Student: The target is the cell wall synthesis protein Wag31, from Mycobacteriaceae.

Target sequence: MSAMSRVLTAEDVRNAEFSKPPIGKRGYDKKSVDDFLQLVARRLDGLGHLSADDVRNIGFPKPPMFQRGYDEDEVDALLDAVVATLEL

Starting minibinder sequence: MSRSERLFERIKELIERFQERYPDNPSLGGLLLLAYRRLKRVEAEEGRLPDEEDVSRAIERVRRIVEDNPEALEELERELKRVVEEERRR

Backbone model:
């Protein structure tokens, strides 16, 4: 619990970086993740009305053929932290 | 290709054209993804293709998330309803 008590800021989300997925997995489409994280950052700055439920239920398509996207586990972990922040 | 697969491919194409039409709106991509996911969930949860009411509900949620771009959202809603109705008729 102590390591996860930090409240995420919009800057944390804007500066987030993600690894490539493991060999054999394509990951999440980078543009889709980046576009959604812009909405998340706006909400963390107090703009708009994106809810924790919107974040919890979002899903991302696979990247274009022969491209590797962002690692799914890392994106999911950031979004879990976003949900926790929005529910504080 | 199933009716569902064809419908959602057309929705993706519409979304891509919409982003090209409004290239200076960075929030639009995320909003379009949210709308797409809400329509996809109708199939997963209710076992049916989305209809015009589902489009209206999805766009209403997106409209509440942001306070700008009403013209873009009205146009998107109109075009999504057209696509959904066309695919349901086939």
């Amino acid at each position: 619990m102590s390591a996860m008590s930090r409240v995420l800021t919009a800057e944390d989300v804007r500066n987030a970086e993600f690894s490539k997925p493991p060999i054999g997995k394509r990951g999440y489409d980078k543009k889709s993740v980046d576009d959604f994280l812009q909405l998340v950052a706006r909400r963390l700055d107090g703009l708009g009305h994106l809810s924790a439920d919107d974040v919890r239920n979002i899903g991302f398509p696979k990247p274009p053929m022969f491209q590797r996207g962002y690692d799914e586990d890392e994106v999911d972990a950031l979004l879990d932290a976003v949900v926790a922040t929005l529910e504080l | 290709m199933s009716r569902s697969e064809r419908l959602f491919e057309r929705i993706k194409e519409l979304i891509e054209r919409f982003q090209e039409r409004y290239p200076d709106n960075p929030s639009l991509g995320g909003l379009l993804l949210l709308a797409y996911r809400r329509l996809k969930r109708v199939e997963a949860e209710e076992g049916r293709l989305p209809d015009e009411e589902d489009v209206s509900r999805a766009i209403e949620r997106v409209r509440r998330i942001v306070e700008d771009n009403p013209e873009a959202l009205e146009e998107l809603e109109r075009e999504l309803k057209r696509v959904v109705e066309e695919e349901r008729r086939r």

All structures and binding effects here are computed predictions, not experimental measurements.

What does R61L do to the binder?

Tutor: It is predicted to weaken binding. Binder Arg61, in helix 3, forms a salt bridge with target Asp54. Leucine has no charge to offer that carboxylate, and the candidate cannot be placed reliably on the target. The starting sequence remains the working design.

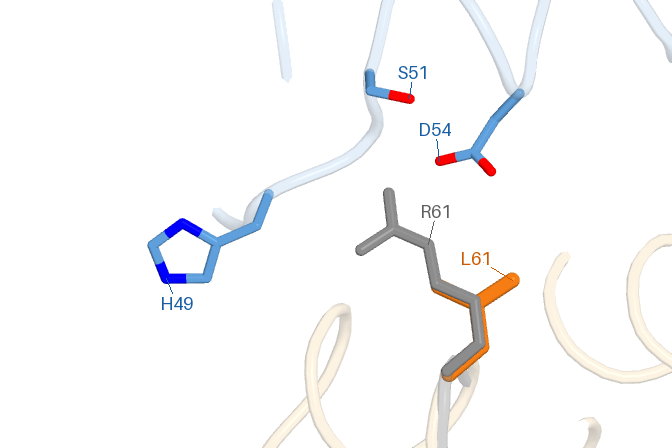
R61L overlaid on the earlier pose, with the old side chain gray, the new one orange, and target His49, Ser51 and Asp54 blue. The close-ups each come from a single predicted structure, whose polar contacts are dashed; the discussion ignores those that don't recur across predictions.

Student: And R61E, reversing the charge?

Tutor: Predicted affinity is about unchanged, and the edit is not kept. Glutamate loses the salt bridge and makes no lasting contact with the target. The contacts don't explain why it is tolerated here when leucine is not.

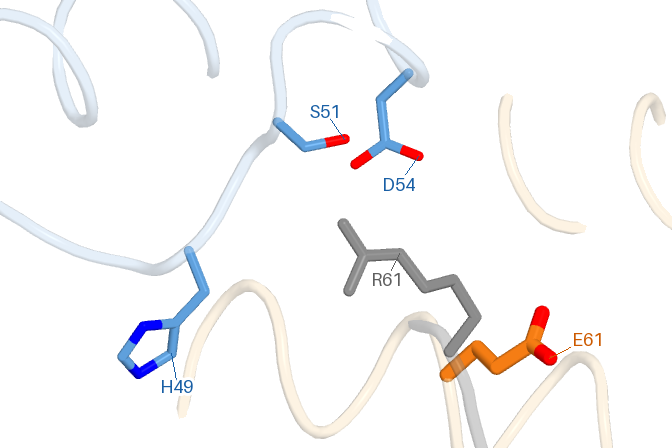
R61E beside target His49, Ser51 and Asp54.

Student: What about L33V, in helix 2?

Tutor: It comes out far ahead in the prediction and becomes the working design. Valine rests against target Ser32, Ile58 and Phe60, just as leucine does, but other contacts rearrange. Binder Gln19 gains a hydrogen bond to target Lys31, binder Arg37 gains one to the backbone of target Asn57, and binder Leu34 trades target Phe36 for Asp54. The shorter side chain may let the binder settle more snugly.

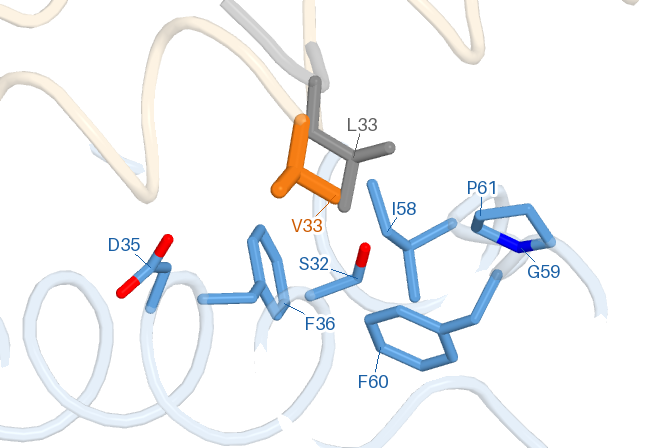
L33V among target Ser32, Phe36, Ile58 and Phe60.

Student: How does I65R fare?

Tutor: It is predicted to destabilize the complex greatly. Binder Ile65, in helix 3, lies against target Leu39, His49 and Leu50, with a backbone-to-backbone hydrogen bond to that histidine. With arginine, no dependable binding mode emerges. A long, charged side chain probably suits this largely hydrophobic patch poorly, and isoleucine stays.

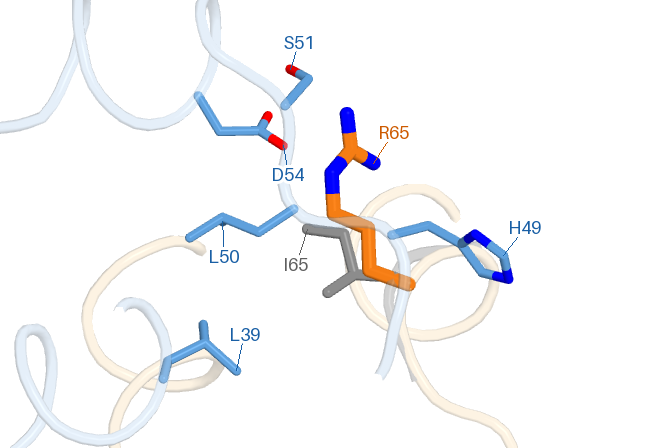
I65R overlaid on the earlier pose, near target Leu39, His49 and Leu50.

Student: What happens with G30W+R61N?

Tutor: The pair underperforms badly in silico, with no clear placement, and is dropped. Binder Gly30, in helix 2, grazes target Asp35, Phe36 and Leu39, where tryptophan may not fit. Asparagine replaces an arginine that now bonds to both target Asp54 and the backbone of target His49. Either edit could be responsible.

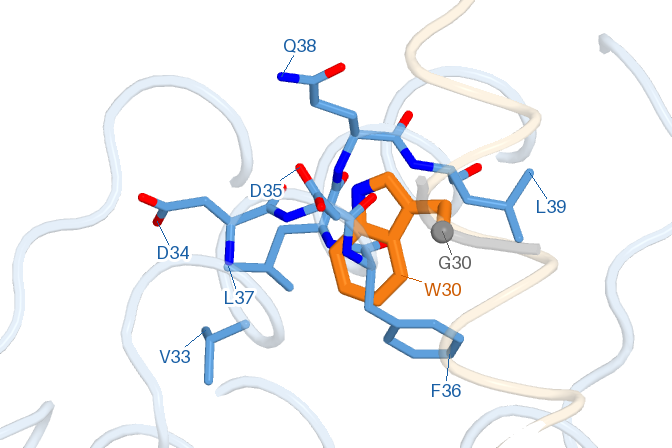
G30W overlaid on the earlier pose, near target Asp35, Phe36 and Leu39.

Student: And R64E, in helix 3?

Tutor: Predicted affinity is higher, so it joins the working design. Both side chains only brush target His49, so direct contacts don't explain the gain. A better local charge balance is one possibility.

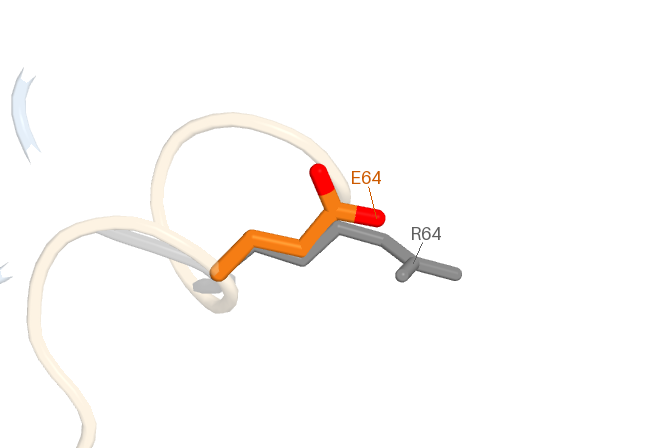
R64E, with no target residue close enough to be drawn.

Student: What does R37V do?

Tutor: It is predicted to weaken binding sharply and is set aside. Binder Arg37, in helix 2, hydrogen-bonds to the backbone of target Asn57 and lies along target Ile58 and Gly59. Valine reaches only Ile58. Binder Leu34 also loses target Ile58, and binder Arg41 loses target Asn57. Valine branches close to the backbone, which may keep this part of the helix from seating against the target loop.

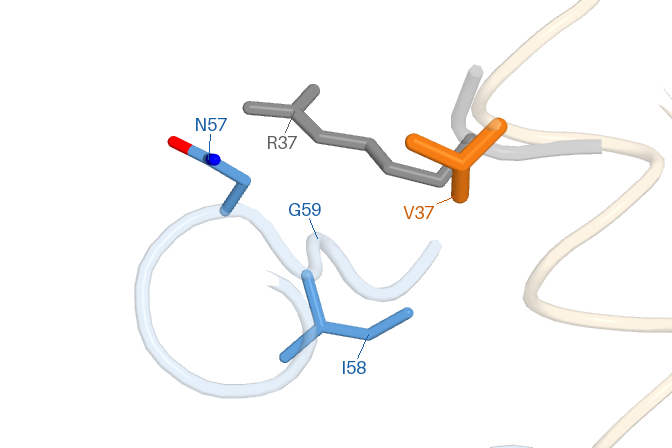
R37V beside target Asn57, Ile58 and Gly59.

Student: How about L31F+R37Y+E64Q?

Tutor: This candidate comes out far behind in the prediction and is not kept. In the working design, binder Leu31 in helix 2 meets target Leu39, binder Arg37 holds the target loop at Asn57 to Gly59, and binder Glu64 skims target His49. The candidate has no trustworthy bound arrangement. The aromatic rings may crowd the interface, but no single edit can be blamed.

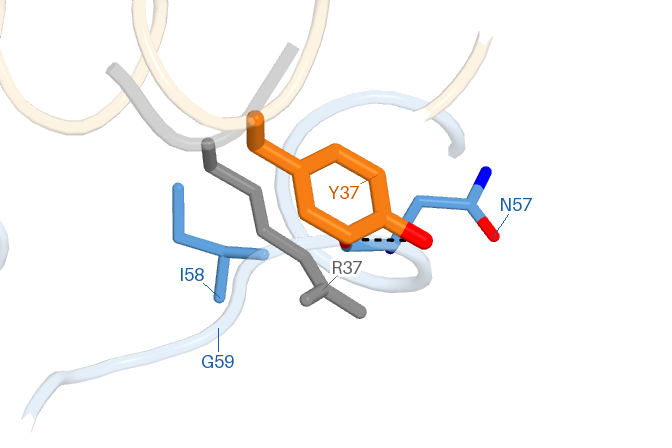
R37Y beside target Asn57, Ile58 and Gly59.

Student: What about R61I?

Tutor: Predicted affinity is much lower, so arginine stays. Isoleucine's side chain can supply neither the salt bridge to target Asp54 nor the hydrogen bond to the backbone of target His49, and the binder's position becomes uncertain. As with leucine, a hydrophobic group seems ill suited to this polar spot.

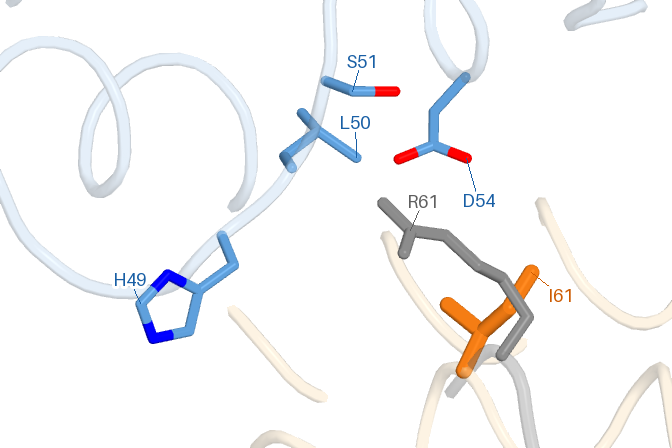
R61I overlaid on the earlier pose, near target His49, Leu50 and Asp54.

Student: And P26S?

Tutor: It is predicted to destabilize the complex severely and is discarded. Binder Pro26, in the loop before helix 2, makes only glancing contact with target Gln38, too little to explain why the serine candidate finds no reliable fit. Proline restricts the backbone, so it may hold the loop in a useful shape.

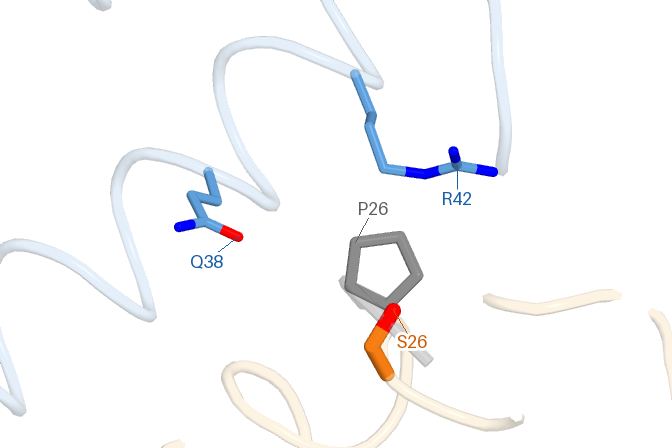
P26S overlaid on the earlier pose, near target Gln38 and Arg42.

Student: What comes of K12F+Q19R, both in helix 1?

Tutor: Together they are predicted to strengthen binding, and both enter the working design. Where lysine hardly reaches target Pro61, binder Phe12 lies against it and target Asp29. Binder Arg19 replaces glutamine's hydrogen bond to target Lys31 with packing there, and adds a hydrogen bond to target Ser32 and a salt bridge to target Asp35. Binder Tyr36 and Ile65 pick up target Pro61 and Leu39 respectively, while binder Val33 loses target Ile58. Aromatic rings suit proline and arginine suits aspartate, so both edits may contribute.

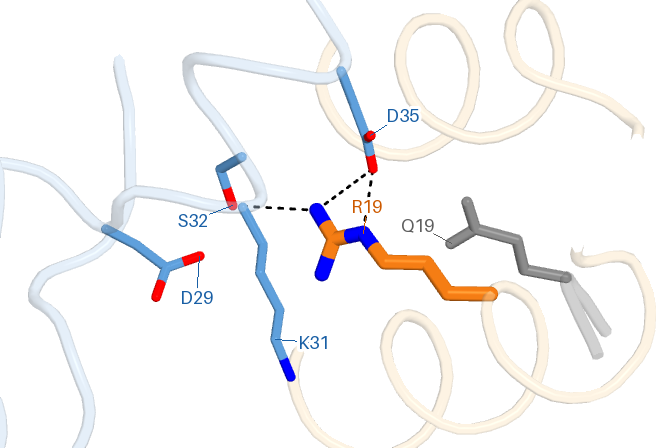
Q19R among target Asp29, Lys31, Ser32 and Asp35.

Student: How does L34E+V66A do?

Tutor: It underperforms by a wide margin in silico, and neither edit is kept. Binder Leu34, in helix 2, sits against target Asp54 and Ile58, and glutamate brings a negative charge close to that aspartate. In the binder's loop, Val66 grazes target Leu39, while alanine grazes target Gly48 and His49. Repulsion is a plausible cause, though the edits are not separated.

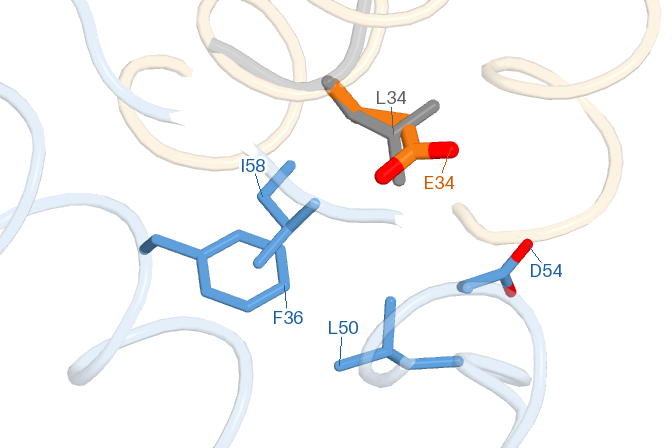
L34E among target Phe36, Leu50, Asp54 and Ile58.

Student: What does R61E do in the present working design?

Tutor: This time predicted affinity is far lower, and arginine is retained. Glutamate gives up the bonds to target Asp54 and His49. Binder Arg38 pairs with that aspartate instead, and binder Leu34 leaves it for target Phe36. Binder Ser27 loses a hydrogen bond to target Arg42, and binder Ile65 loses target Leu39. The same edit is neutral in the starting design, so its cost appears to depend on the surrounding interface.

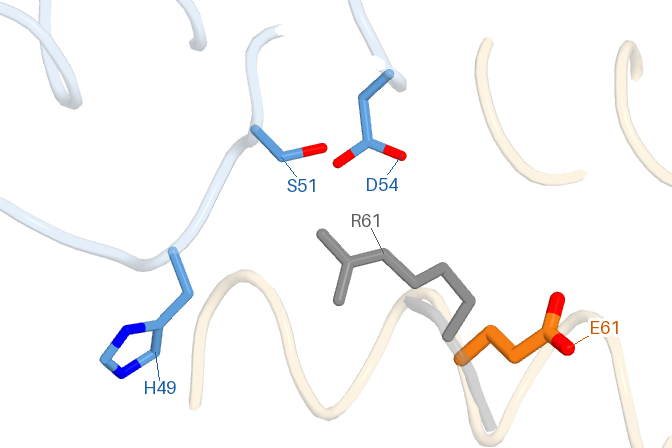
R61E near target His49, Ser51 and Asp54.

Student: And G29Y, in helix 2?

Tutor: It comes out well behind in the prediction, a large loss, and is dropped. Binder Gly29 just skims target Asp35, whereas tyrosine meets target Phe60 and Pro61 in a shifted pose. Binder Arg19 leaves target Lys31 and Asp35 for Pro61, which binder Phe12 loses. New contacts from binder Pro26 to target Lys31 and binder Leu31 to target Ile58 apparently don't compensate. The ring probably lacks room in the earlier arrangement.

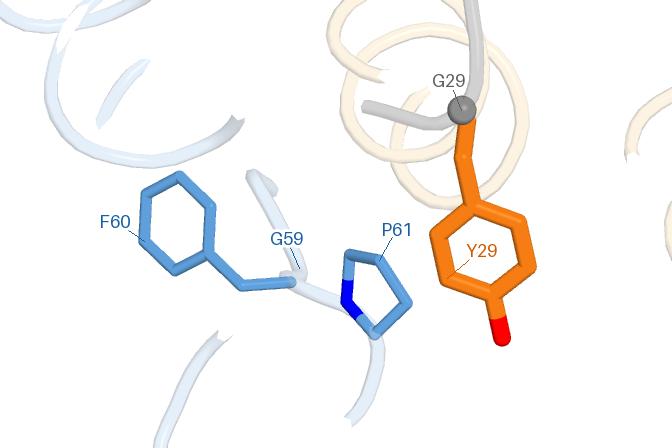
G29Y with the old binder overlaid on the new pose, near target Gly59, Phe60 and Pro61.

Student: What about L34I+R37A+E67D?

Tutor: This candidate outperforms the working design in silico and replaces it. Binder Ile34 meets target Phe36 instead of Asp54 and Ile58, a more uniformly hydrophobic pairing. Binder Ala37 forgoes the hydrogen bond to target Asn57 but, unlike valine, keeps both target Ile58 and Gly59, suggesting that fit matters more there than that bond. In the binder's loop, Asp67 loses glutamate's faint touch on target His49. Binder Val33 regains target Ile58, while binder Leu31 and Ile65 lose target Leu39, and Ile65 stops packing against target His49. The credit cannot be assigned to one edit.

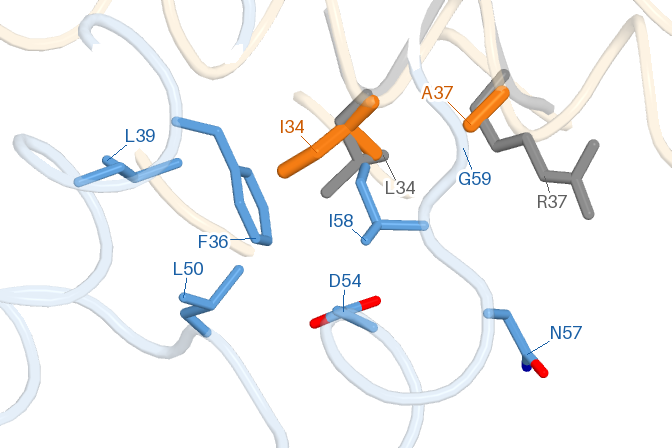
L34I+R37A among target Phe36, Asp54, Asn57, Ile58 and Gly59.

Student: And G29V?

Tutor: It is predicted to weaken binding greatly, so glycine stays. Valine presses against target Asp35, and binder Pro26 and Leu31 gain target Gln38 and Leu39 respectively, but binder Arg19 loses its hydrogen bond to target Ser32. As with tyrosine, added bulk seems to disturb that arginine's interactions.

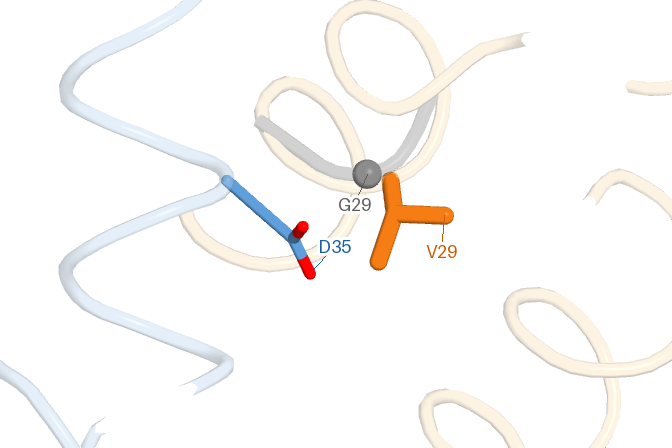
G29V beside target Asp35.

Student: Which design is best overall?

Tutor: The one carrying K12F+Q19R+L33V+L34I+R37A+R64E+E67D. Its predicted affinity is far higher than the starting design's, and its interface is modelled with confidence.

Final sequence: MSRSERLFERIFELIERFRERYPDNPSLGGLLVIAYARLKRVEAEEGRLPDEEDVSRAIERVREIVDDNPEALEELERELKRVVEEERRR

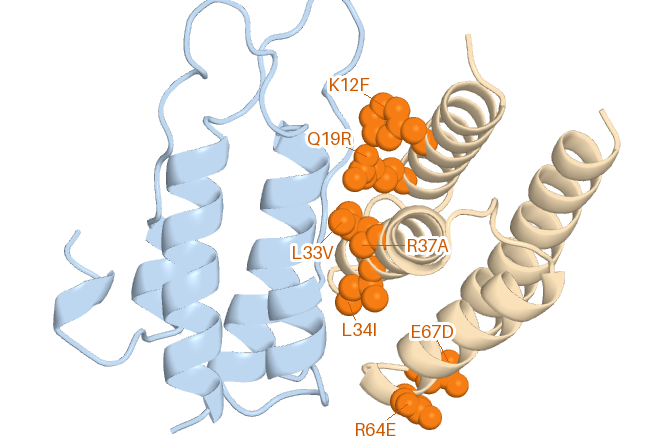
The final complex, with the target pale blue, the binder pale orange and side chains that differ from the start as orange spheres.

Student: So what does this target want from a binder?

Tutor: The predictions favor compact hydrophobic side chains on binder helix 2: Val33 against target Ser32, Ile58 and Phe60, Ile34 against target Phe36, and Ala37 against target Ile58 and Gly59. Binder Tyr36 and Arg41 flank these, at target Pro61 and Asn57.

On binder helix 1, they favor aromatic Phe12 by target Pro61 and Pro64, together with positive Arg19 bridging target Asp29 and Asp35. On binder helix 3, they favor Arg61 for target Asp54 and the His49 backbone, hydrophobic Ile65 by target Leu50, and glutamate over arginine at 64.

In the binder, they disfavor bulk at Gly29, serine for Pro26, valine at 37, arginine at 65 and, in most settings, replacing Arg61. Tryptophan at 30, aromatics at 31 and 37, and a negative charge at 34 are also suspect, though each appears only alongside other edits.